# Side-chain edits in a nanobody designed against elongation factor 1-beta

The target was elongation factor 1-beta from Acidilobus, or possibly one domain of it.

Target sequence: MSGEEALAVHKKLYRIYYASYDDKAHEEVKKVLKEKYGVEPKDIKSLVLPEFRFLELPLEKGGLEKEIRDLVSSIVKSQYVKVDWINTEV

Starting nanobody, numbered sequentially along the chain: EVQLLESGGGEVQPGGSLRLSCAASGFTFSNSIMSWYRQAPGKQREWVSTITGSGFTPYAESVKGRFTISRDNAKNTLYLQMSSLRAEDTAVYYCAKLGVRDGVLDLNNPDYWGQGTLVTVKP

In silico complex, binder last:
Amino acid sequence: MSGEEALAVHKKLYRIYYASYDDKAHEEVKKVLKEKYGVEPKDIKSLVLPEFRFLELPLEKGGLEKEIRDLVSSIVKSQYVKVDWINTEV
Amino acid sequence: EVQLLESGGGEVQPGGSLRLSCAASGFTFSNSIMSWYRQAPGKQREWVSTITGSGFTPYAESVKGRFTISRDNAKNTLYLQMSSLRAEDTAVYYCAKLGVRDGVLDLNNPDYWGQGTLVTVKP
Repeated sequence: MSGEEALAVHKKLYRIYYASYDDKAHEEVKKVLKEKYGVEPKDIKSLVLPEFRFLELPLEKGGLEKEIRDLVSSIVKSQYVKVDWINTEV
Repeated sequence: EVQLLESGGGEVQPGGSLRLSCAASGFTFSNSIMSWYRQAPGKQREWVSTITGSGFTPYAESVKGRFTISRDNAKNTLYLQMSSLRAEDTAVYYCAKLGVRDGVLDLNNPDYWGQGTLVTVKP
């Protein structure tokens, strides 16, 4: 079974939002999330507002909102990072 | 069926305040990405503000510090608190629901629109 098929059982789509003009920090966020959770975050392009950063991170485990928020906050050096999730079945 | 119904518009003097409401139904409101837009006479509709499910709230520069977007998930209602109103804020205000399409969140192209509520700031 391939890695793409394993991703099809993920049930929680974490959504990560913050404001930043710093592309290097944003790329570091994606790198660190991939390293920690083993999944490449999907970078949702926000048209009109380039500083509006929006990442999707499909995981199976619940309860990671604070952990992800704190990790991203430390990288972008901002306390205004918001994380939620929705149920998905892929 | 998705329904969005705005209310709370009216006439107000410069410097005044109004609170707009948008009653939502037909979708899971609590995790939705919701926005306000406005269209002044003879102008294109413009984005005002967005709120995500977790409360991330970007604003257009023209309204920062004067307008506050909020939501009450228990009531399935989106709000826009407007203060320090100016003549240029006169417009029809629209509630909208955004979605991600093909990896893009397009602030100019929401999935659904409300019917609008008129705000008139008297000169």

All structures and binding effects described here were computed rather than measured, and however plausible, they remain predictions.

## 1. T57A and P58L

The first mutant carried two edits in CDR2 of the binder, T57A and P58L. T57 had made no lasting contact with the target, while P58 had rested against target L49 and F52. Predicted affinity rose over the starting design, and this mutant became the incumbent. The A57 backbone formed a hydrogen bond to target Y80, L58 touched only target F52, and binder L105 lost contact with target F54. The new bond may have outweighed the lost packing, although this comparison could not separate the two edits.

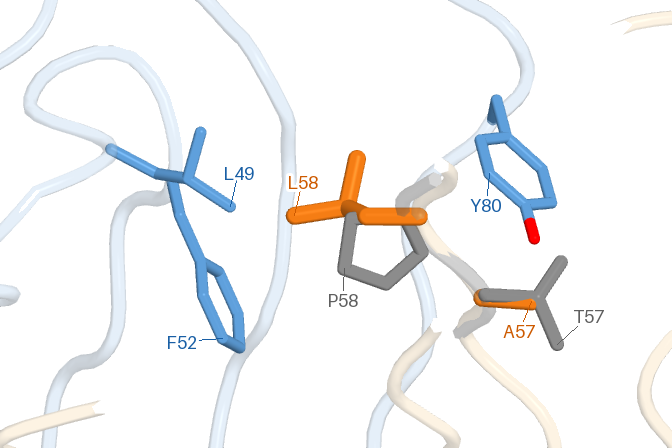
P58L and T57A are shown with target L49, F52 and Y80, with old side chains in gray, new ones in orange and target residues in blue. These views use one predicted model apiece and draw its polar contacts as dashes; the text goes by what most predictions agree on, which may be fewer bonds.

## 2. G53L and L107S

G53L in CDR2 was paired with L107S in CDR3. G53 had only grazed target D84, and L107 had lain against target V48 and L49. Together the edits were predicted to be neutral, and neither was retained. L53 packed against D84, while S107 kept V48, lost L49 and hydrogen-bonded to the backbone of target L47. Binder W47 and L105 also reached V48, and L105 exchanged target F52 for F54. The gains and losses plausibly cancelled.

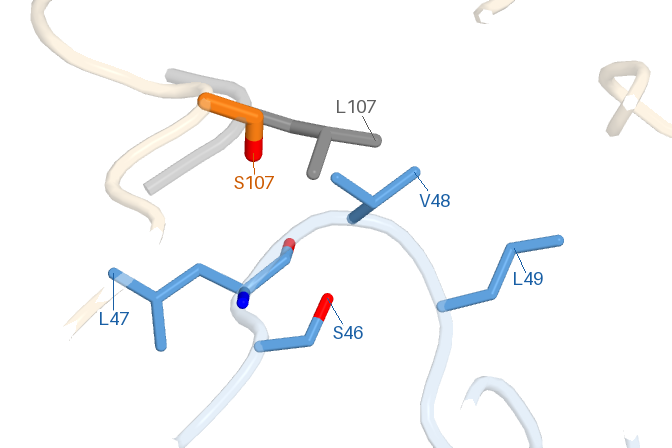
L107S is shown with target S46, L47, V48 and L49.

## 3. L58D

The CDR2 edit L58D replaced the leucine that had leaned on target F52. Predicted affinity fell sharply relative to the incumbent. The aspartate lost that contact and lay close to target E51, so the edit probably traded nonpolar packing for repulsion between two negative charges.

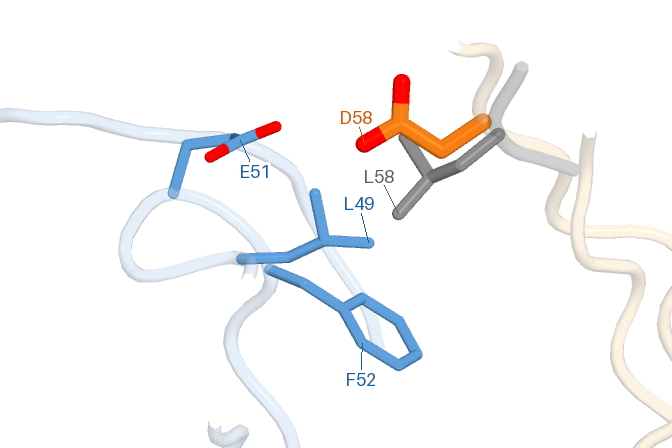
L58D appears beside target L49, E51 and F52.

## 4. T52D

Binder T52, in CDR2, had packed against target Y17. The edit T52D was predicted to be strongly deleterious. The mutant could not be placed reliably on the target, leaving no contacts to interpret. One possibility is that the space beside Y17 suited a compact, uncharged side chain.

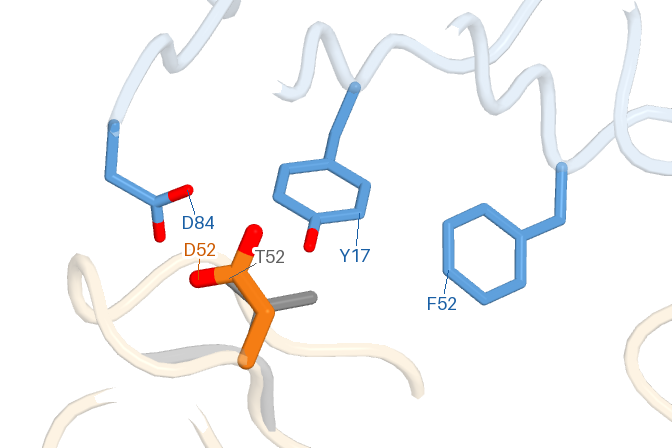
T52D is shown with target Y17, F52 and D84, with the mutant overlaid on the earlier design's pose.

## 5. F56M

F56M exchanged a CDR2 phenylalanine that, in the incumbent, had touched target Y17, Y18, A19, F52, Y80 and K82. A large decrease in predicted affinity followed. Methionine reached all of these except Y80, and the backbone hydrogen bond from binder A57 to Y80 also disappeared. A thin, flexible chain seemingly could not support this part of the loop as the broad, rigid ring had.

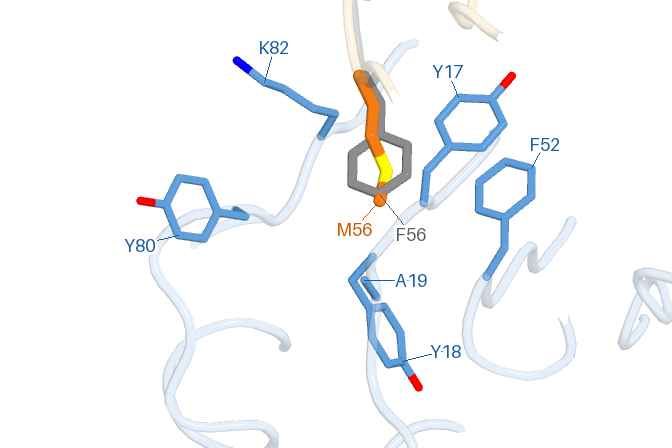
F56M is drawn among target Y17, Y18, A19, F52, Y80 and K82.

## 6. V104W and N108Y

Two aromatic residues entered CDR3 through V104W and N108Y. V104 had contacted target L47, and N108 had just brushed target V48. The pair was predicted to be very harmful. W104 spread across target K45, S46 and L47, and Y108 packed against V48, but binder L105 lost its main-chain hydrogen bond with L47. The added bulk may have disturbed the loop's pairing with the target strand, though neither edit could be blamed individually.

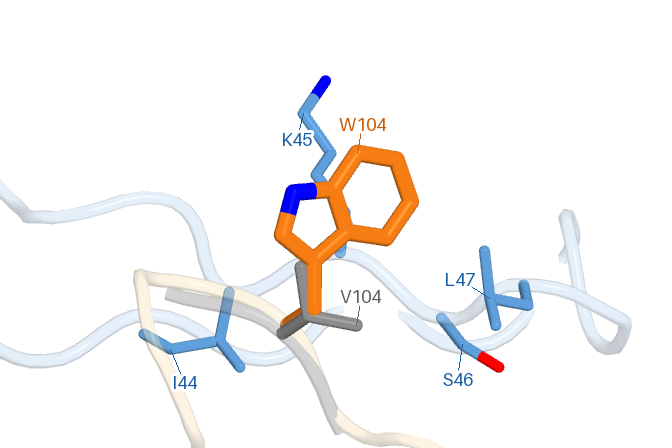
V104W is shown alongside target I44, K45, S46 and L47.

## 7. F56M and A57V

This mutant combined F56M with A57V in CDR2. F56 had sat among target Y17, Y18, A19, F52, Y80 and K82, and the A57 backbone had bonded to Y80. Predicted affinity fell far below that of the incumbent. M56 missed both F52 and Y80, and V57 held no stable contact. Since F56M alone had already produced a large predicted loss, the contribution of valine remained unclear.

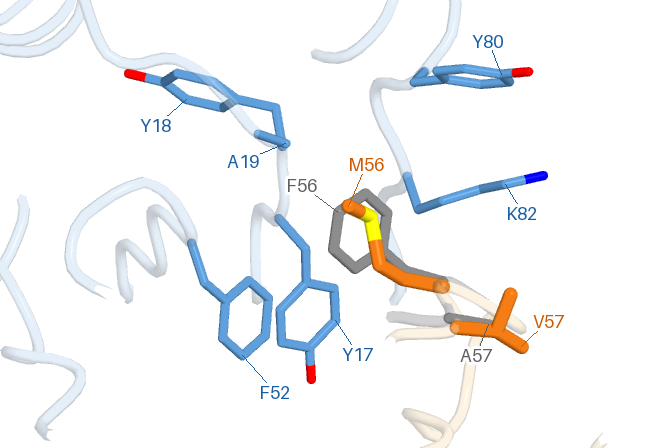
F56M and A57V appear with target Y17, Y18, A19, F52, Y80 and K82.

## 8. I33W

In CDR1, I33W enlarged a side chain that had rested on target F54. The edit was predicted to be highly deleterious. No dependable model of the complex emerged, so the cause was uncertain, but the indole may have been too large for the space that isoleucine had occupied.

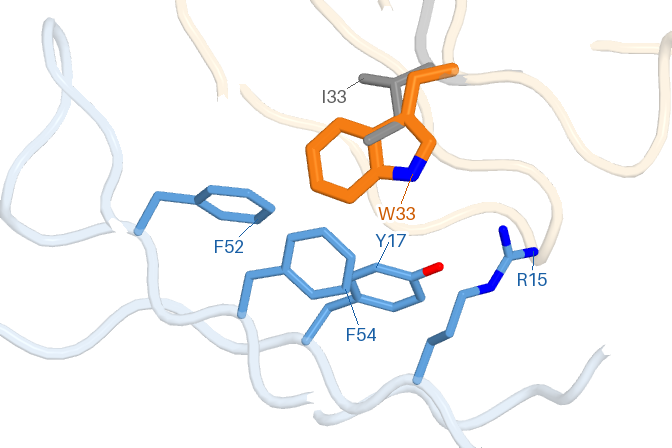
I33W is shown with target R15, Y17, F52 and F54.

## 9. F56I

F56I put a branched aliphatic residue in place of the CDR2 ring that had spanned target Y17, Y18, A19, F52, Y80 and K82. Predicted affinity decreased steeply, and the mutant's position on the target was unresolved. Taken with the methionine result, this suggested that hydrophobicity alone was insufficient. Isoleucine branches next to the backbone and may have lacked the necessary shape and reach.

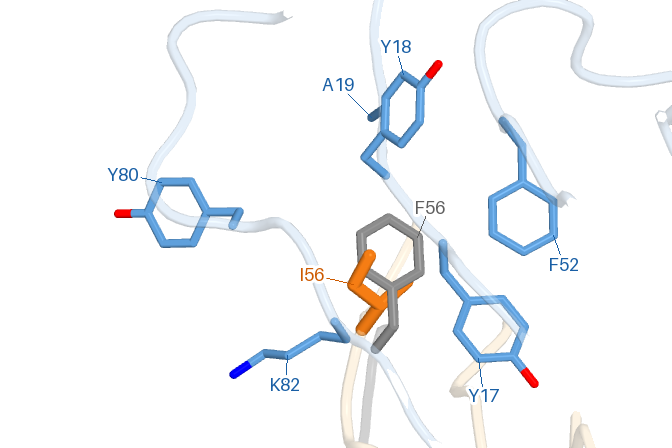
F56I is drawn with target Y17, Y18, A19, F52, Y80 and K82.

## 10. G103D

G103D added a side chain to a CDR3 position whose only contact had been a main-chain hydrogen bond with target K45. The edit was predicted to be beneficial and joined T57A and P58L in the incumbent. D103 preserved the bond to K45, packed against target K42 and I44, and formed a salt bridge with K42. The gain probably came from adding a complementary charge while leaving the backbone pairing intact.

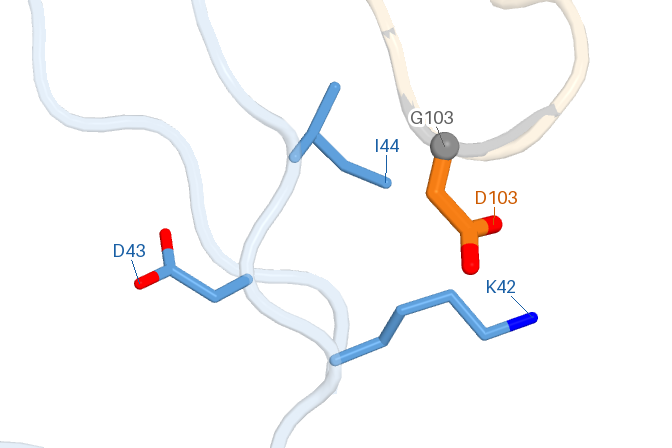
G103D is shown beside target K42, D43 and I44.

## 11. T52H

T52H introduced an imidazole ring where the CDR2 threonine had met target Y17. Against the new incumbent, predicted affinity fell greatly. Histidine still touched Y17 and also reached target F52, so the contacts alone did not explain the loss. As with aspartate, the result was consistent with a site that preferred the small, neutral, branched shape of threonine.

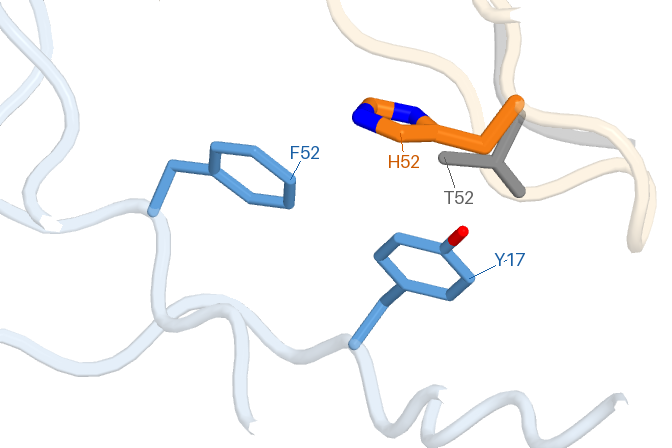
T52H appears with target Y17 and F52.

## 12. A57T

A57T restored the original CDR2 threonine where alanine had bonded to target Y80 through its backbone. The reversion was predicted to be harmful, and alanine stayed. T57 kept the backbone bond and added another hydrogen bond to Y80, leaving no obvious cause among the contacts. A branched side chain may have been less compatible with the local loop conformation. Because L58 was unchanged, the comparison supported a contribution from T57A in the first mutant.

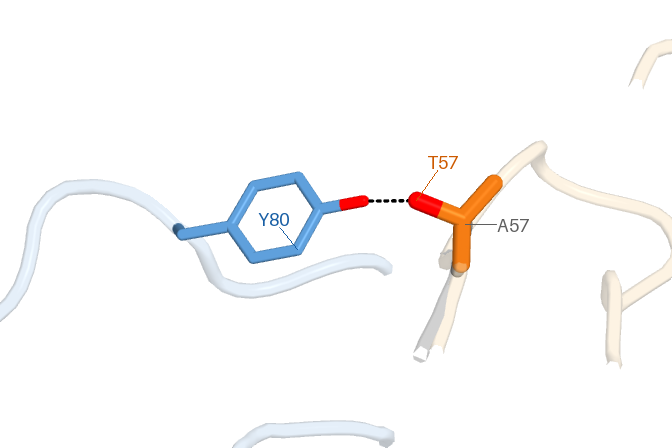
A57T is shown next to target Y80.

## 13. F56Q

With F56Q, a polar amide replaced the CDR2 ring that had contacted target Y17, Y18, A19, F52, Y80 and K82. The result was a severe fall in predicted affinity, with no trustworthy arrangement of the complex. Glutamine is flexible and costly to remove from water, which probably made it a poor match for this aromatic-rich surface.

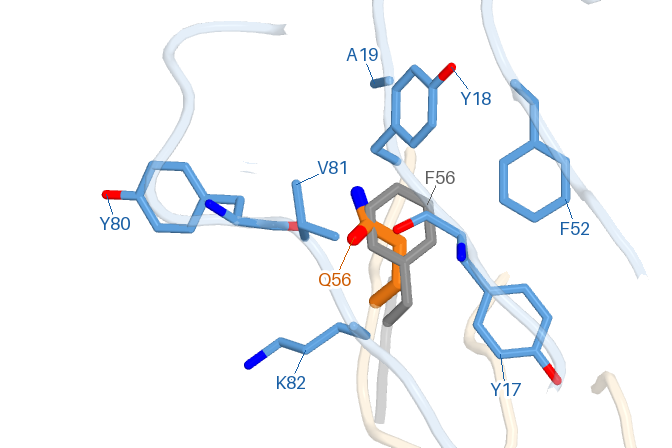
F56Q is drawn among target Y17, Y18, A19, F52, Y80, V81 and K82.

## 14. F56L

F56L placed leucine at the same CDR2 site, where phenylalanine had lain against target Y17, Y18, A19, F52, Y80 and K82. Predicted affinity decreased, though less than with the earlier replacements. Leucine retained every partner except A19. Binder L58 gained contact with target L49, but binder A57 lost its bond to Y80. Leucine branches at the same carbon as phenylalanine and may therefore have imitated part of the ring, without supplying its full flat face.

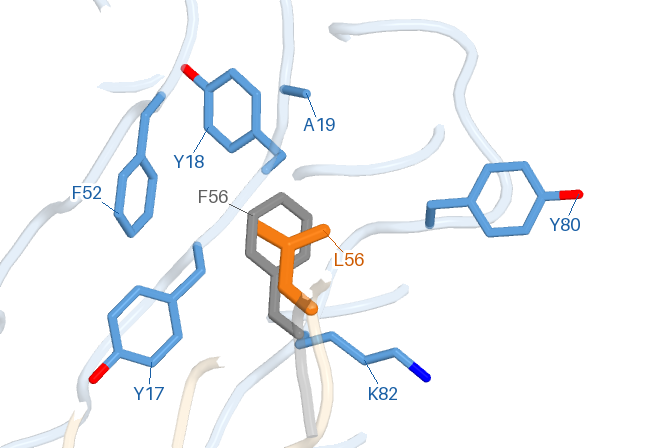
F56L is shown with target Y17, Y18, A19, F52, Y80 and K82.

## 15. V100E

The CDR3 edit V100E replaced a valine that had nestled against target I44 and F54. It was predicted to be very harmful. Glutamate gave up both contacts and sat near target E56. As with L58D, the likely cause was a loss of hydrophobic packing compounded by repulsion from a neighbouring carboxylate.

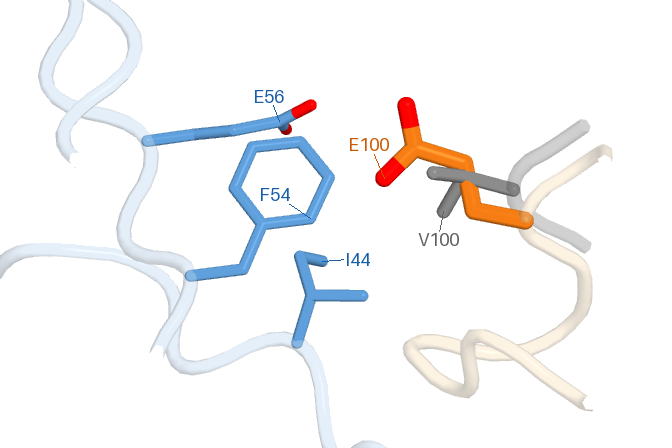
V100E appears beside target I44, F54 and E56.

## 16. N31E

N31E altered a CDR1 residue that had made a backbone hydrogen bond to target R15 and touched target I86. Predicted affinity increased, and the edit was carried into the incumbent. E31 made the same contacts as asparagine, so these did not account for the gain. Longer-range attraction to the positive R15 was plausible, although no salt bridge appeared.

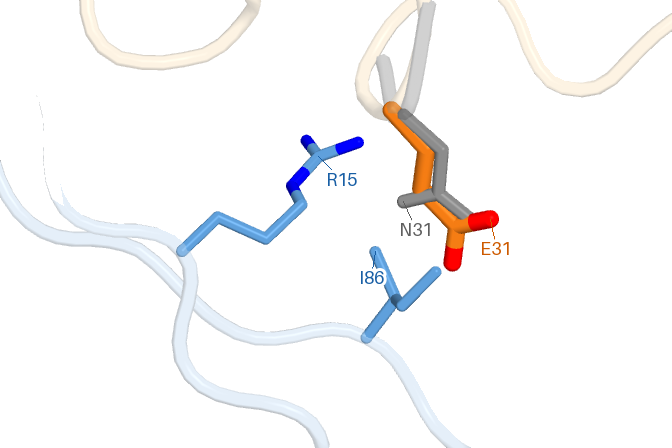
N31E is shown with target R15 and I86.

## 17. A57T and D103G

A57T and D103G returned two binder positions to their starting residues. A57 had bonded to target Y80, while D103 had paired with the backbone of target K45, touched I44 and formed a salt bridge with K42. The combination was predicted to be deleterious, and the incumbent stood. T57 again added a hydrogen bond to Y80, and G103 kept only the main-chain bond to K45. The outcome agreed with the earlier single edits at these positions, so both reversions probably contributed.

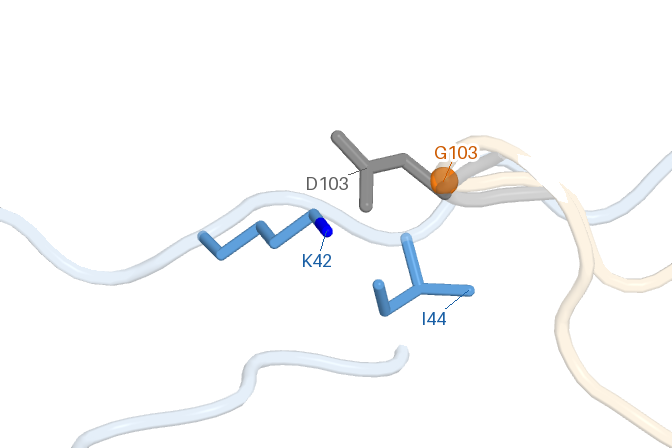
D103G is drawn with target K42 and I44.

## 18. F56S and V104I

F56S in CDR2 was combined with V104I in CDR3. F56 had covered target Y17, Y18, A19, F52, Y80 and K82, and V104 had touched target L47. Predicted affinity fell steeply, and no reliable binding geometry was obtained. Loss of the ring was the likelier cause, given the other edits at position 56, but V104I was never examined alone.

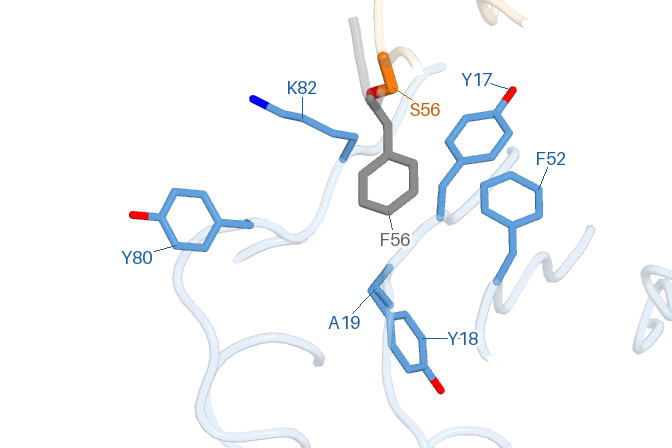
F56S is shown among target Y17, Y18, A19, F52, Y80 and K82.

## The final design and what the predictions favored

The best design was mutant 16, which carried N31E, T57A, P58L and G103D. Its predicted affinity was far above that of the starting nanobody, and its interface was modelled with confidence.

Final sequence: EVQLLESGGGEVQPGGSLRLSCAASGFTFSESIMSWYRQAPGKQREWVSTITGSGFALYAESVKGRFTISRDNAKNTLYLQMSSLRAEDTAVYYCAKLGVRDDVLDLNNPDYWGQGTLVTVKP

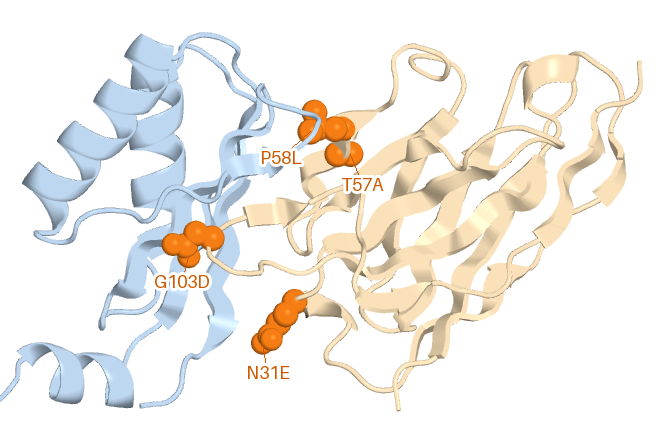
The whole final complex is shown with the target in pale blue, the binder in pale orange and the side chains that differ from the start as orange spheres.

In CDR2, the predictions favored phenylalanine at binder position 56, lying across target Y17, Y18, A19, F52, Y80 and K82. No replacement matched it, and leucine came closest. Around it they preferred a compact threonine at 52 against target Y17, alanine at 57, and a nonpolar residue at 58 against target F52. Backbone hydrogen bonds tied binder S54 to target D84, and binder G55 and A57 to target Y80.

In CDR3, the favored arrangement paired the backbones of binder D103 and L105 with the target strand at K45 and L47. Aliphatic side chains flanked this pairing, with binder V100 on target I44 and F54, and binder V104 on target L47. In CDR1, isoleucine was preferred to tryptophan at 33, also against target F54. Binder positions 53 and 107 appeared more tolerant, at least when edited together.

Acidic side chains were predicted to be helpful near the target's basic residues, at binder 103 beside K42 and at binder 31 beside R15. The predictions argued against acids at binder 58 and 100, near target E51 and E56, and against aspartate or histidine at 52. They also disfavored bulky aromatics introduced together at 104 and 108, where extra packing came with the loss of a backbone hydrogen bond to the target strand.